The target is the ferredoxin-type protein NapF from Rhodobacterales.

Target sequence: MTQAPLLSASLGRRGFLSRKRHVQRPPWTTEARVRESCTSCGDCIRACPEAILIPGPAGTPGLDFTRGECTFCADCANACGEDVFFDITEMPWTLTAEIGSACLLTQGVSCRACSDFCETEALRFDLRAGPVGAINVDAAACTGCGACVAACPVGTITVSPEEQPAKEPVA

Starting nanobody, numbered sequentially along the chain: QLQLVESGGGLVQAGGSMRLSCAASGSALFANMGWHRQAPGKQRELVAAIIFGRTDYDDSVKGRFTISRDNTKNTVYLQMNSLKVEDTAVYYCARLELGPSIRLYWGQGTQVTVSS

Here is the predicted structure of the unmutated complex.
Amino acid sequence: MTQAPLLSASLGRRGFLSRKRHVQRPPWTTEARVRESCTSCGDCIRACPEAILIPGPAGTPGLDFTRGECTFCADCANACGEDVFFDITEMPWTLTAEIGSACLLTQGVSCRACSDFCETEALRFDLRAGPVGAINVDAAACTGCGACVAACPVGTITVSPEEQPAKEPVA
Amino acid sequence: QLQLVESGGGLVQAGGSMRLSCAASGSALFANMGWHRQAPGKQRELVAAIIFGRTDYDDSVKGRFTISRDNTKNTVYLQMNSLKVEDTAVYYCARLELGPSIRLYWGQGTQVTVSS
């Protein structure tokens, strides 16, 4: 008889408050590079001018969009003395914004906050898309900067990786 | 403090070519870089940019100008071909920060004069 049911119940309550499968990493990183090369020195965290980088598991860098947005300045990559960050001229990640079910527009309440803060117009208000309008998400235009996360008055916007088929990089 | 240093400007005949360089002082890397220009009496305008490896150009320079980057030298270039008198301006290198608003950090500028 295993004790998985009791441990699962414990993790379930704890998981509600800190329910994450992984921490969001800085731009231009991968889990593999962090695991293989990060020394947990904290230099990238201290270098972030927006102060959105935080200590993650074992002191490795995490990112918290509730604290602000990424400006793609690359100061975190520049501060790292290890092979954690890949070429900053490449796309930093596949993050896109997702609007949750608590969005005021789906509750019949006017709101444009996230679209007003989106410089790439990846989040666009469309008055014709519902009784009080709706936000259309153009994933191809989204940089994943996270500016919309803090702008949302009900905190229902998340930024997460867009799921893609595996594709081998060109060497 | 990071500084951007432009070079390569000067006088050139119409139809000629010129290459501008922008070097960062120190060892800083820049993810997003651009070239802007300001003609006398005009507002500063974007000419070309590198945004996450993708290049973008003003319509007036497409096919004539090429922006490129050498990360090993921490340098961005603007190759200008088939120059026209209306290309005469002070050219500025810029670092771009793409958050909720675009922030621009400028170099000192280099004069390009295209003579007829």

All structures and binding outcomes here are predictions from computed models of the complex, not measurements.

The first step is Leu29Ser, in the binder's CDR1 loop, and the variant is expected to bind about as well as the starting design. Leucine rests against the target's Ile88, whereas serine gives up that contact and forms a backbone hydrogen bond with the target's Asn78. Elsewhere, the binder's Arg95 loses its hydrogen bond to the backbone of target Cys73. These changes may roughly cancel, and the starting design remains the reference, the best so far, on which each step is built and judged.

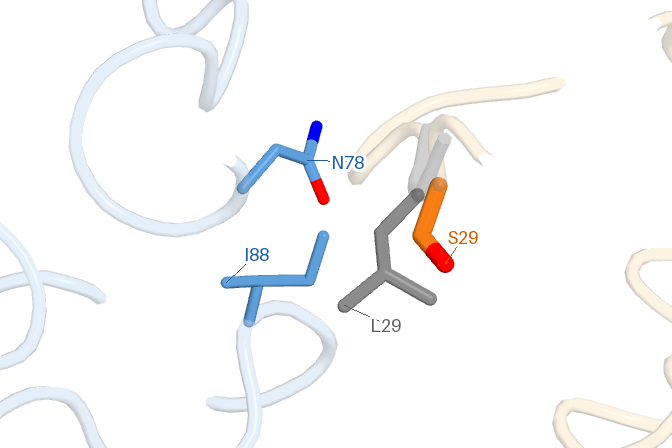
Leu29Ser beside target Asn78 and Ile88, with the old side chain in gray, the new one in orange and the target's residues in blue. The close-ups each come from a single predicted structure, whose polar contacts are dashed; some don't hold up in repeat predictions, and the text doesn't count them.

Ala31Leu, in the same loop, is expected to make a far weaker binder. The alanine's methyl group sits against the target's Trp28, and with leucine there the nanobody has no reliably predicted position on the target. A plausible reading is that the space beside the tryptophan is too tight for a larger side chain.

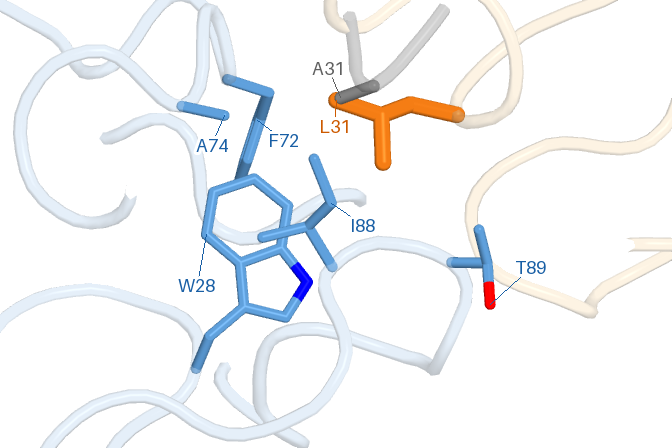
Ala31Leu with target Trp28, Phe72, Ala74, Ile88 and Thr89.

With Arg103Leu, in CDR3, the nanobody is expected to be a stronger binder. Arginine forms a salt bridge with the target's Glu50, while leucine makes no lasting contact. Elsewhere in the binder, Leu98 now packs against target Phe72, Glu97 ends up near the like charge of target Glu50, and Arg95 loses its hydrogen bond to target Cys73. The added nonpolar packing may help, but these mixed changes do not clearly explain the gain. Arg103Leu is carried forward in the new reference.

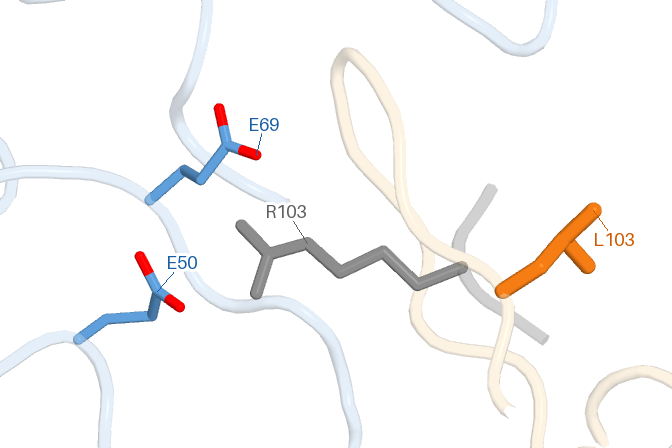
Arg103Leu near the target's Glu50 and Glu69.

Next comes Asn32Tyr in CDR1, for which much weaker binding is expected. The asparagine only grazes the target's Phe72, and the tyrosine variant yields no dependable model of the complex. The large ring may be hard to accommodate, or the asparagine may help shape its loop.

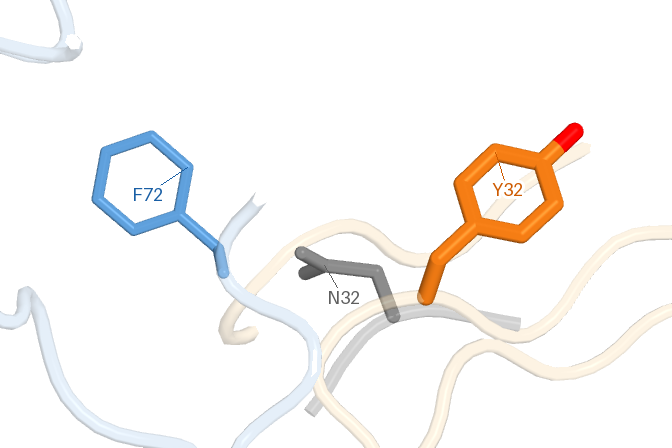
Asn32Tyr, overlaid on the reference's pose, beside target Phe72.

Phe30Leu, also in CDR1, is expected to give a far weaker binder. The phenylalanine has only a glancing contact with the target's Ile88, yet the variant cannot be placed on the target with any certainty. So small a contact does not explain the loss. The ring might instead brace the loop that presents the binder's Leu29 and Ala31.

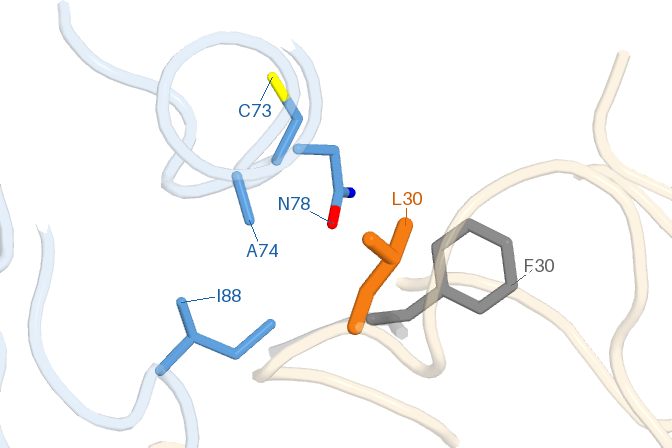
Phe30Leu with target Cys73, Ala74, Asn78 and Ile88.

The next step pairs CDR1 and CDR3 substitutions, Ala31Leu + Gly99His, and the expected result is a much weaker binder. In the reference, the alanine nestles against the target's Trp28 and Ile88, and the glycine makes a backbone hydrogen bond to the target's Glu119. No convincing complex emerges for the pair. Ala31Leu was already damaging alone, so the histidine's own effect is unknown, beyond its failure to rescue the design.

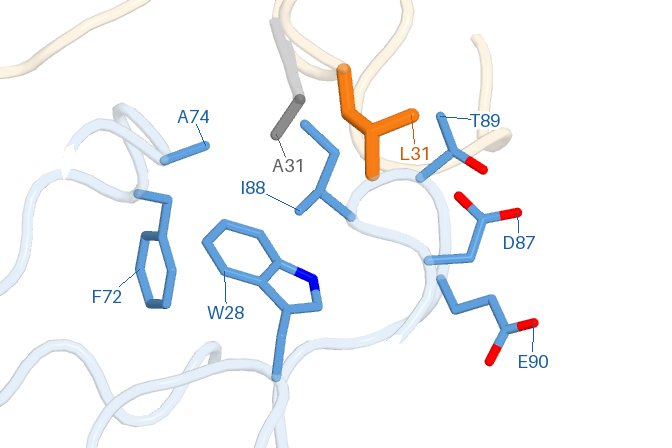
Ala31Leu, overlaid on the reference's pose, among target residues including Trp28, Phe72 and Ile88.

Phe30Met + Phe52Tyr changes CDR1 and CDR2 together and is expected to weaken binding greatly. The binder's Phe30 merely brushes target Ile88, but its Phe52 lies in a nonpolar patch formed by the target's Trp28, Phe72, Met91 and Pro92. The variant's binding geometry is uncertain. A tyrosine hydroxyl could be costly to bury in that patch, although the loss of the ring at position 30 could equally be responsible.

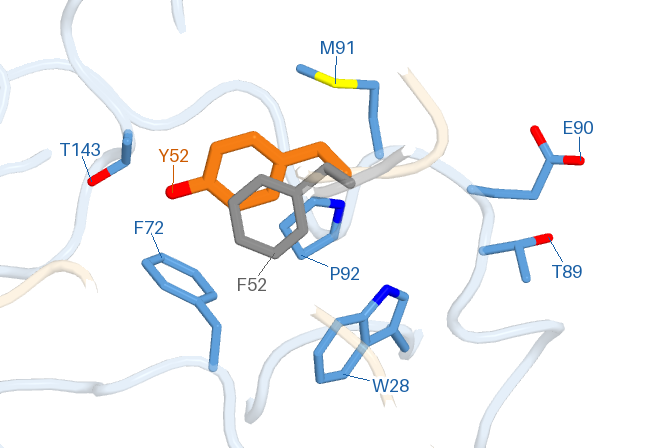
Phe52Tyr amid target residues including Trp28, Phe72, Met91 and Pro92.

For Phe52Leu + Leu96Asn, the expectation is a far weaker binder. Leucine offers the same nonpolar patch less surface than a phenyl ring, while asparagine brings a polar group to a CDR3 position that hardly reaches the target's Thr71. Without a trustworthy model of the new interface, lost packing and a disturbed CDR3 are both possible causes.

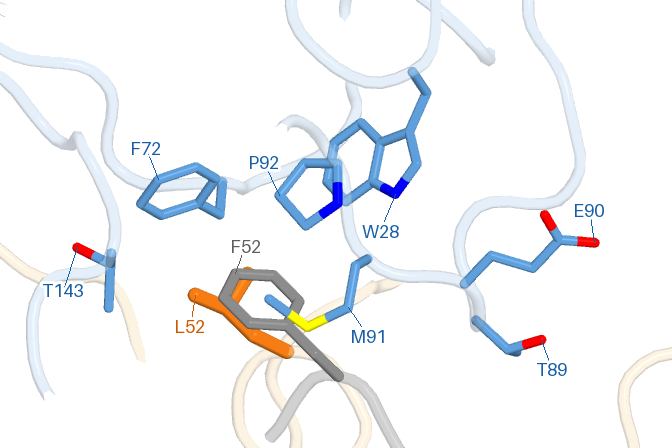
Phe52Leu and nearby target residues, including Trp28, Phe72, Met91 and Pro92.

A nanobody carrying Phe52Arg + Pro100Leu is expected to bind much more weakly. Arginine puts a charge where the phenyl ring met nonpolar target side chains, and leucine replaces a rigid CDR3 proline that leans on the target's Glu69. The prediction settles on no clear arrangement of the two proteins. Burying a charge is usually expensive, but this step cannot separate the two substitutions.

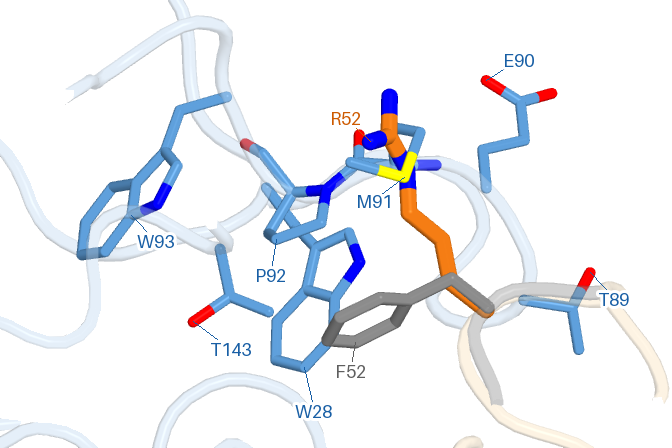
Phe52Arg, overlaid on the reference's pose, with target residues including Trp28, Met91, Pro92 and Trp93.

Glu97Leu + Pro100His, both in CDR3, is expected to produce a far stronger binder. The glutamate lay against the target's Thr71 and Cys73, with its negative charge close to target Glu50. Leucine keeps the Cys73 contact and removes that charge. Where proline simply rested on target Glu69, histidine hydrogen-bonds to it, including through the backbone, and packs against both it and target Phe117. The binder's Arg95 also regains its hydrogen bond to target Cys73.

Relief of charge repulsion and the added hydrogen bonds could both contribute, and neither substitution can be credited alone. Both join Arg103Leu in the reference.

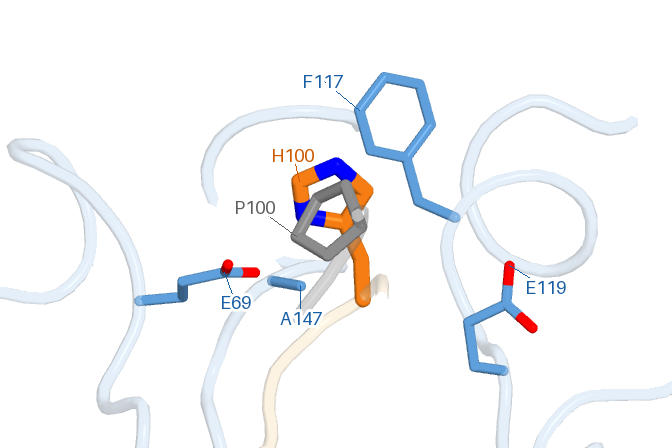
Pro100His with the target's Glu69, Phe117, Glu119 and Ala147.

On this background, Ala31Asn is expected to be a much weaker binder. Alanine still sits against the target's Trp28 in the reference, and the asparagine variant has no well-defined bound position. Since a polar and a nonpolar replacement both fare badly, size looks like the likelier problem.

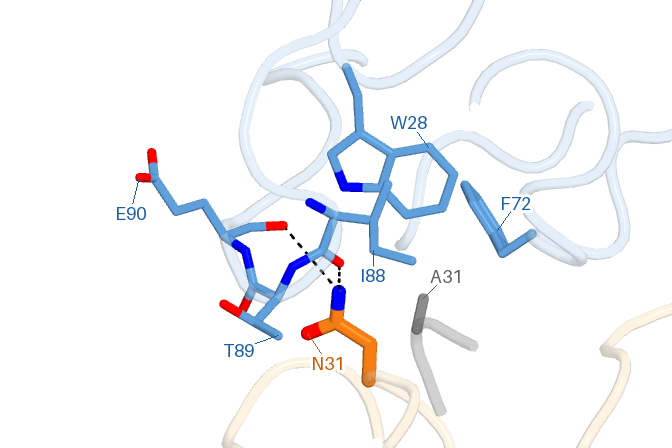
Ala31Asn beside target Trp28, Phe72, Ile88, Thr89 and Glu90.

Combining Leu29Ser + Ala31Asn gives far weaker expected binding. In the reference, the binder's Leu29 has both a backbone hydrogen bond to target Asn78 and a contact with target Ile88, while its Ala31 meets target Trp28. The variant's contacts cannot be read with confidence. Leu29Ser was neutral on the starting design and Ala31Asn is harmful alone, which points to position 31.

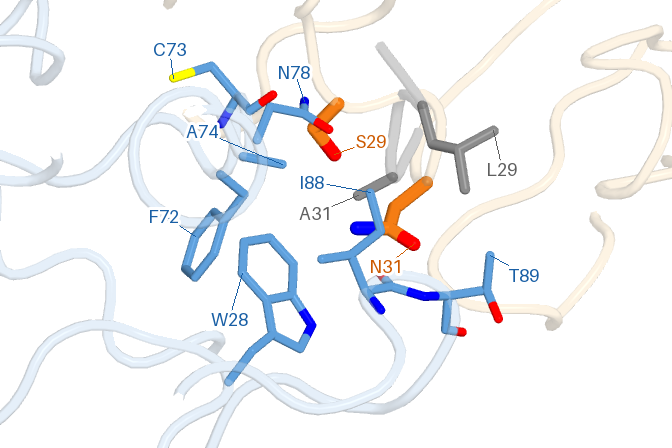
Leu29Ser + Ala31Asn, overlaid on the reference's pose, with target residues including Trp28, Asn78 and Ile88.

Gly53Ser, in CDR2, leaves expected binding essentially unchanged. Both residues hydrogen-bond from their backbone to the backbone of the target's Thr89, an interaction that needs no particular side chain. The binder's Leu29 loses its contact with target Ile88, apparently at little cost. The reference keeps its glycine.

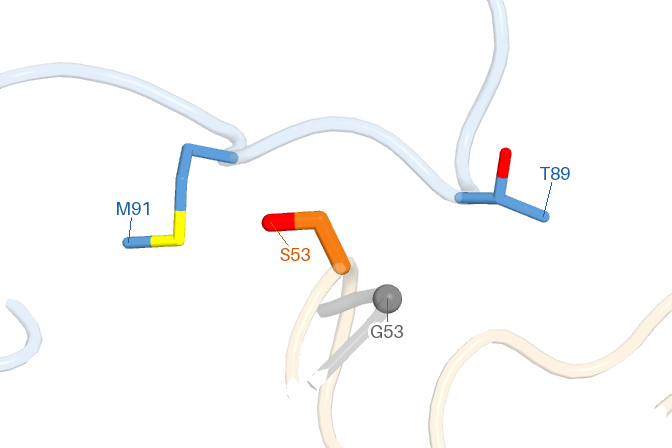
Gly53Ser next to the target's Thr89 and Met91.

Asn32Tyr is now applied to the current reference, and the variant is expected to be a weaker binder. Despite its size, tyrosine only skims the target's Phe72, just as asparagine does. The binder's Gly53 loses its backbone hydrogen bond with target Thr89, which instead packs against and hydrogen-bonds to the binder's Asn71. The binder's Leu97 also picks up a contact with target Thr71. The ring seems to shift the fit, and the new contacts may not make up for the lost backbone pairing.

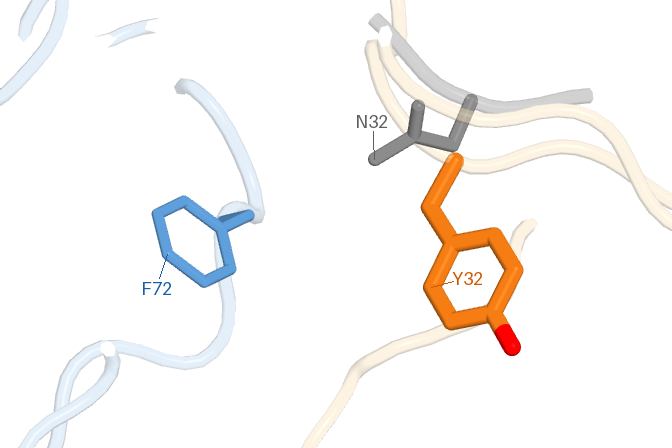
Asn32Tyr alongside the target's Phe72.

Phe30Thr + Arg95Lys, in CDR1 and CDR3, is expected to yield a far weaker binder. The phenylalanine is only in marginal contact with target Ile88, but the arginine forms a salt bridge with target Asp75 and a hydrogen bond to the backbone of target Cys73. The altered complex is too uncertain to interpret. Lysine keeps the charge but lacks arginine's flat, many-donor guanidinium group, so it may not serve both partners. Replacing Phe30 was also costly alone, so either substitution could account for the drop.

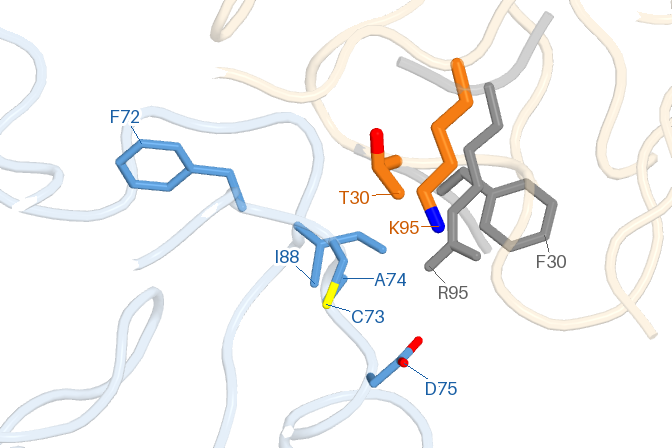
Phe30Thr + Arg95Lys with target Phe72, Cys73, Ala74, Asp75 and Ile88.

From Leu96Ile, in CDR3, a stronger binder is expected. Neither side chain holds a consistent contact with the target, so the contacts do not explain the improvement. Isoleucine branches closer to the backbone and might steady the stretch between the binder's Arg95 and Leu97, both of which touch the target. The substitution becomes part of the reference.

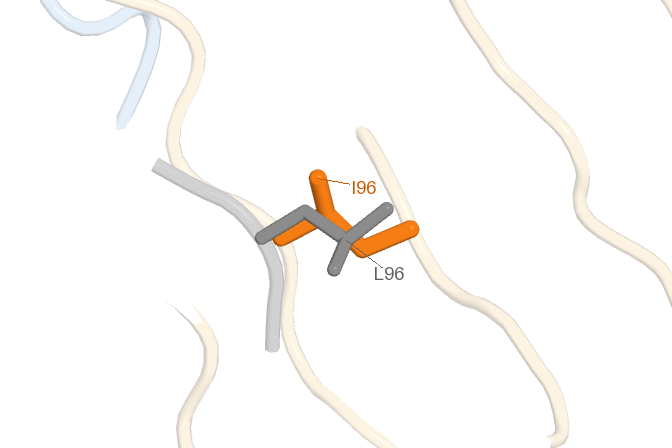
Leu96Ile, with no target residue near enough to be drawn.

Arg95Gly is expected to make the nanobody a much weaker binder. Glycine has no side chain to pair with the target's Asp75 or to reach the backbone of its Cys73, and no credible bound arrangement is predicted. This single substitution shows that the prediction depends on the arginine, probably through those polar contacts, though glycine's flexibility may also loosen CDR3.

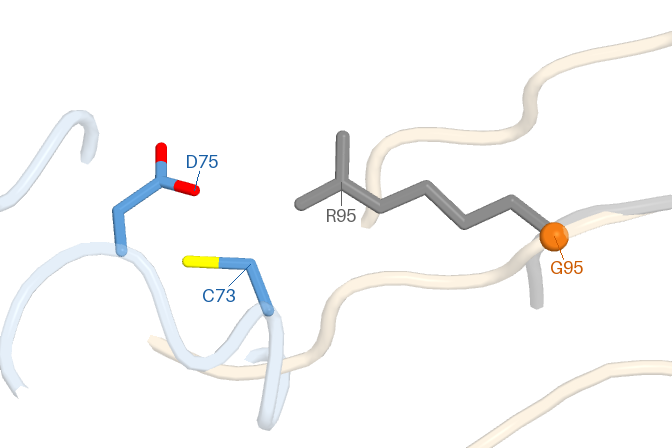
Arg95Gly, overlaid on the reference's pose, with target Cys73 and Asp75.

With Phe52Ile in CDR2, far weaker binding is expected. The phenyl ring covers the target's Phe72, Met91 and Pro92, while isoleucine keeps Phe72 and Pro92 but trades Met91 for Thr143. Next door, the binder's Gly53 loses its backbone hydrogen bond with target Thr89. In CDR3, Leu98 gains a contact with target Phe72, but His100 loses both its backbone pairing with target Glu119 and its contact with target Ala147. Being nonpolar is apparently not enough at position 52, where the flat ring may help seat both loops.

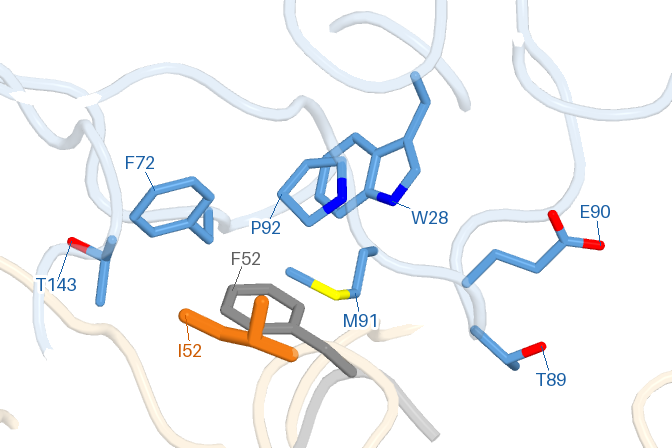
Phe52Ile among target residues including Phe72, Met91, Pro92 and Thr143.

The best design of the series carries Leu96Ile + Glu97Leu + Pro100His + Arg103Leu, all in CDR3. It is expected to be a far stronger binder than the starting nanobody, and its interface is predicted with confidence.

Final sequence: QLQLVESGGGLVQAGGSMRLSCAASGSALFANMGWHRQAPGKQRELVAAIIFGRTDYDDSVKGRFTISRDNTKNTVYLQMNSLKVEDTAVYYCARILLGHSILLYWGQGTQVTVSS

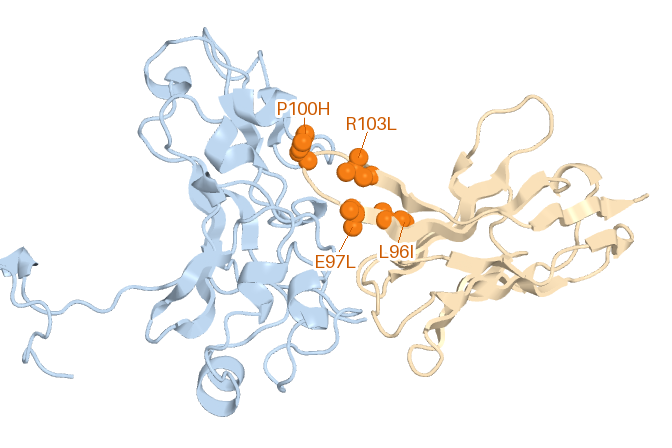
The whole final complex, with the target in pale blue, the binder in pale orange and the side chains that differ from the start as orange spheres.

Against this face of NapF, the predictions favor a binder with a small side chain, alanine, at position 31 against the target's Trp28, and a phenylalanine at 52 on the target's Phe72, Met91 and Pro92. They also favor an arginine at 95 to engage the target's Asp75 and Cys73. Backbone hydrogen bonds surround these anchors, linking binder positions 29, 53 and 98 to target Asn78, Thr89 and Thr71, respectively. Serine is tolerated at 29 or 53 but brings no predicted benefit.

In CDR3, the favored pairing is an uncharged leucine at 97, against target Cys73, with a histidine at 100 that hydrogen-bonds to target Glu69 and Glu119 and packs against target Phe117 and Ala147. Isoleucine at 96 and leucine at 103 are preferred too, although neither keeps a steady contact with the target.

The predictions argue against enlarging the binder's Ala31, putting tyrosine at 32, or giving up its Phe52 or Arg95, and probably against a negative charge at 97 near the target's Glu50. They also favor keeping the binder's Phe30, a reminder that a residue can matter even when it scarcely touches the target.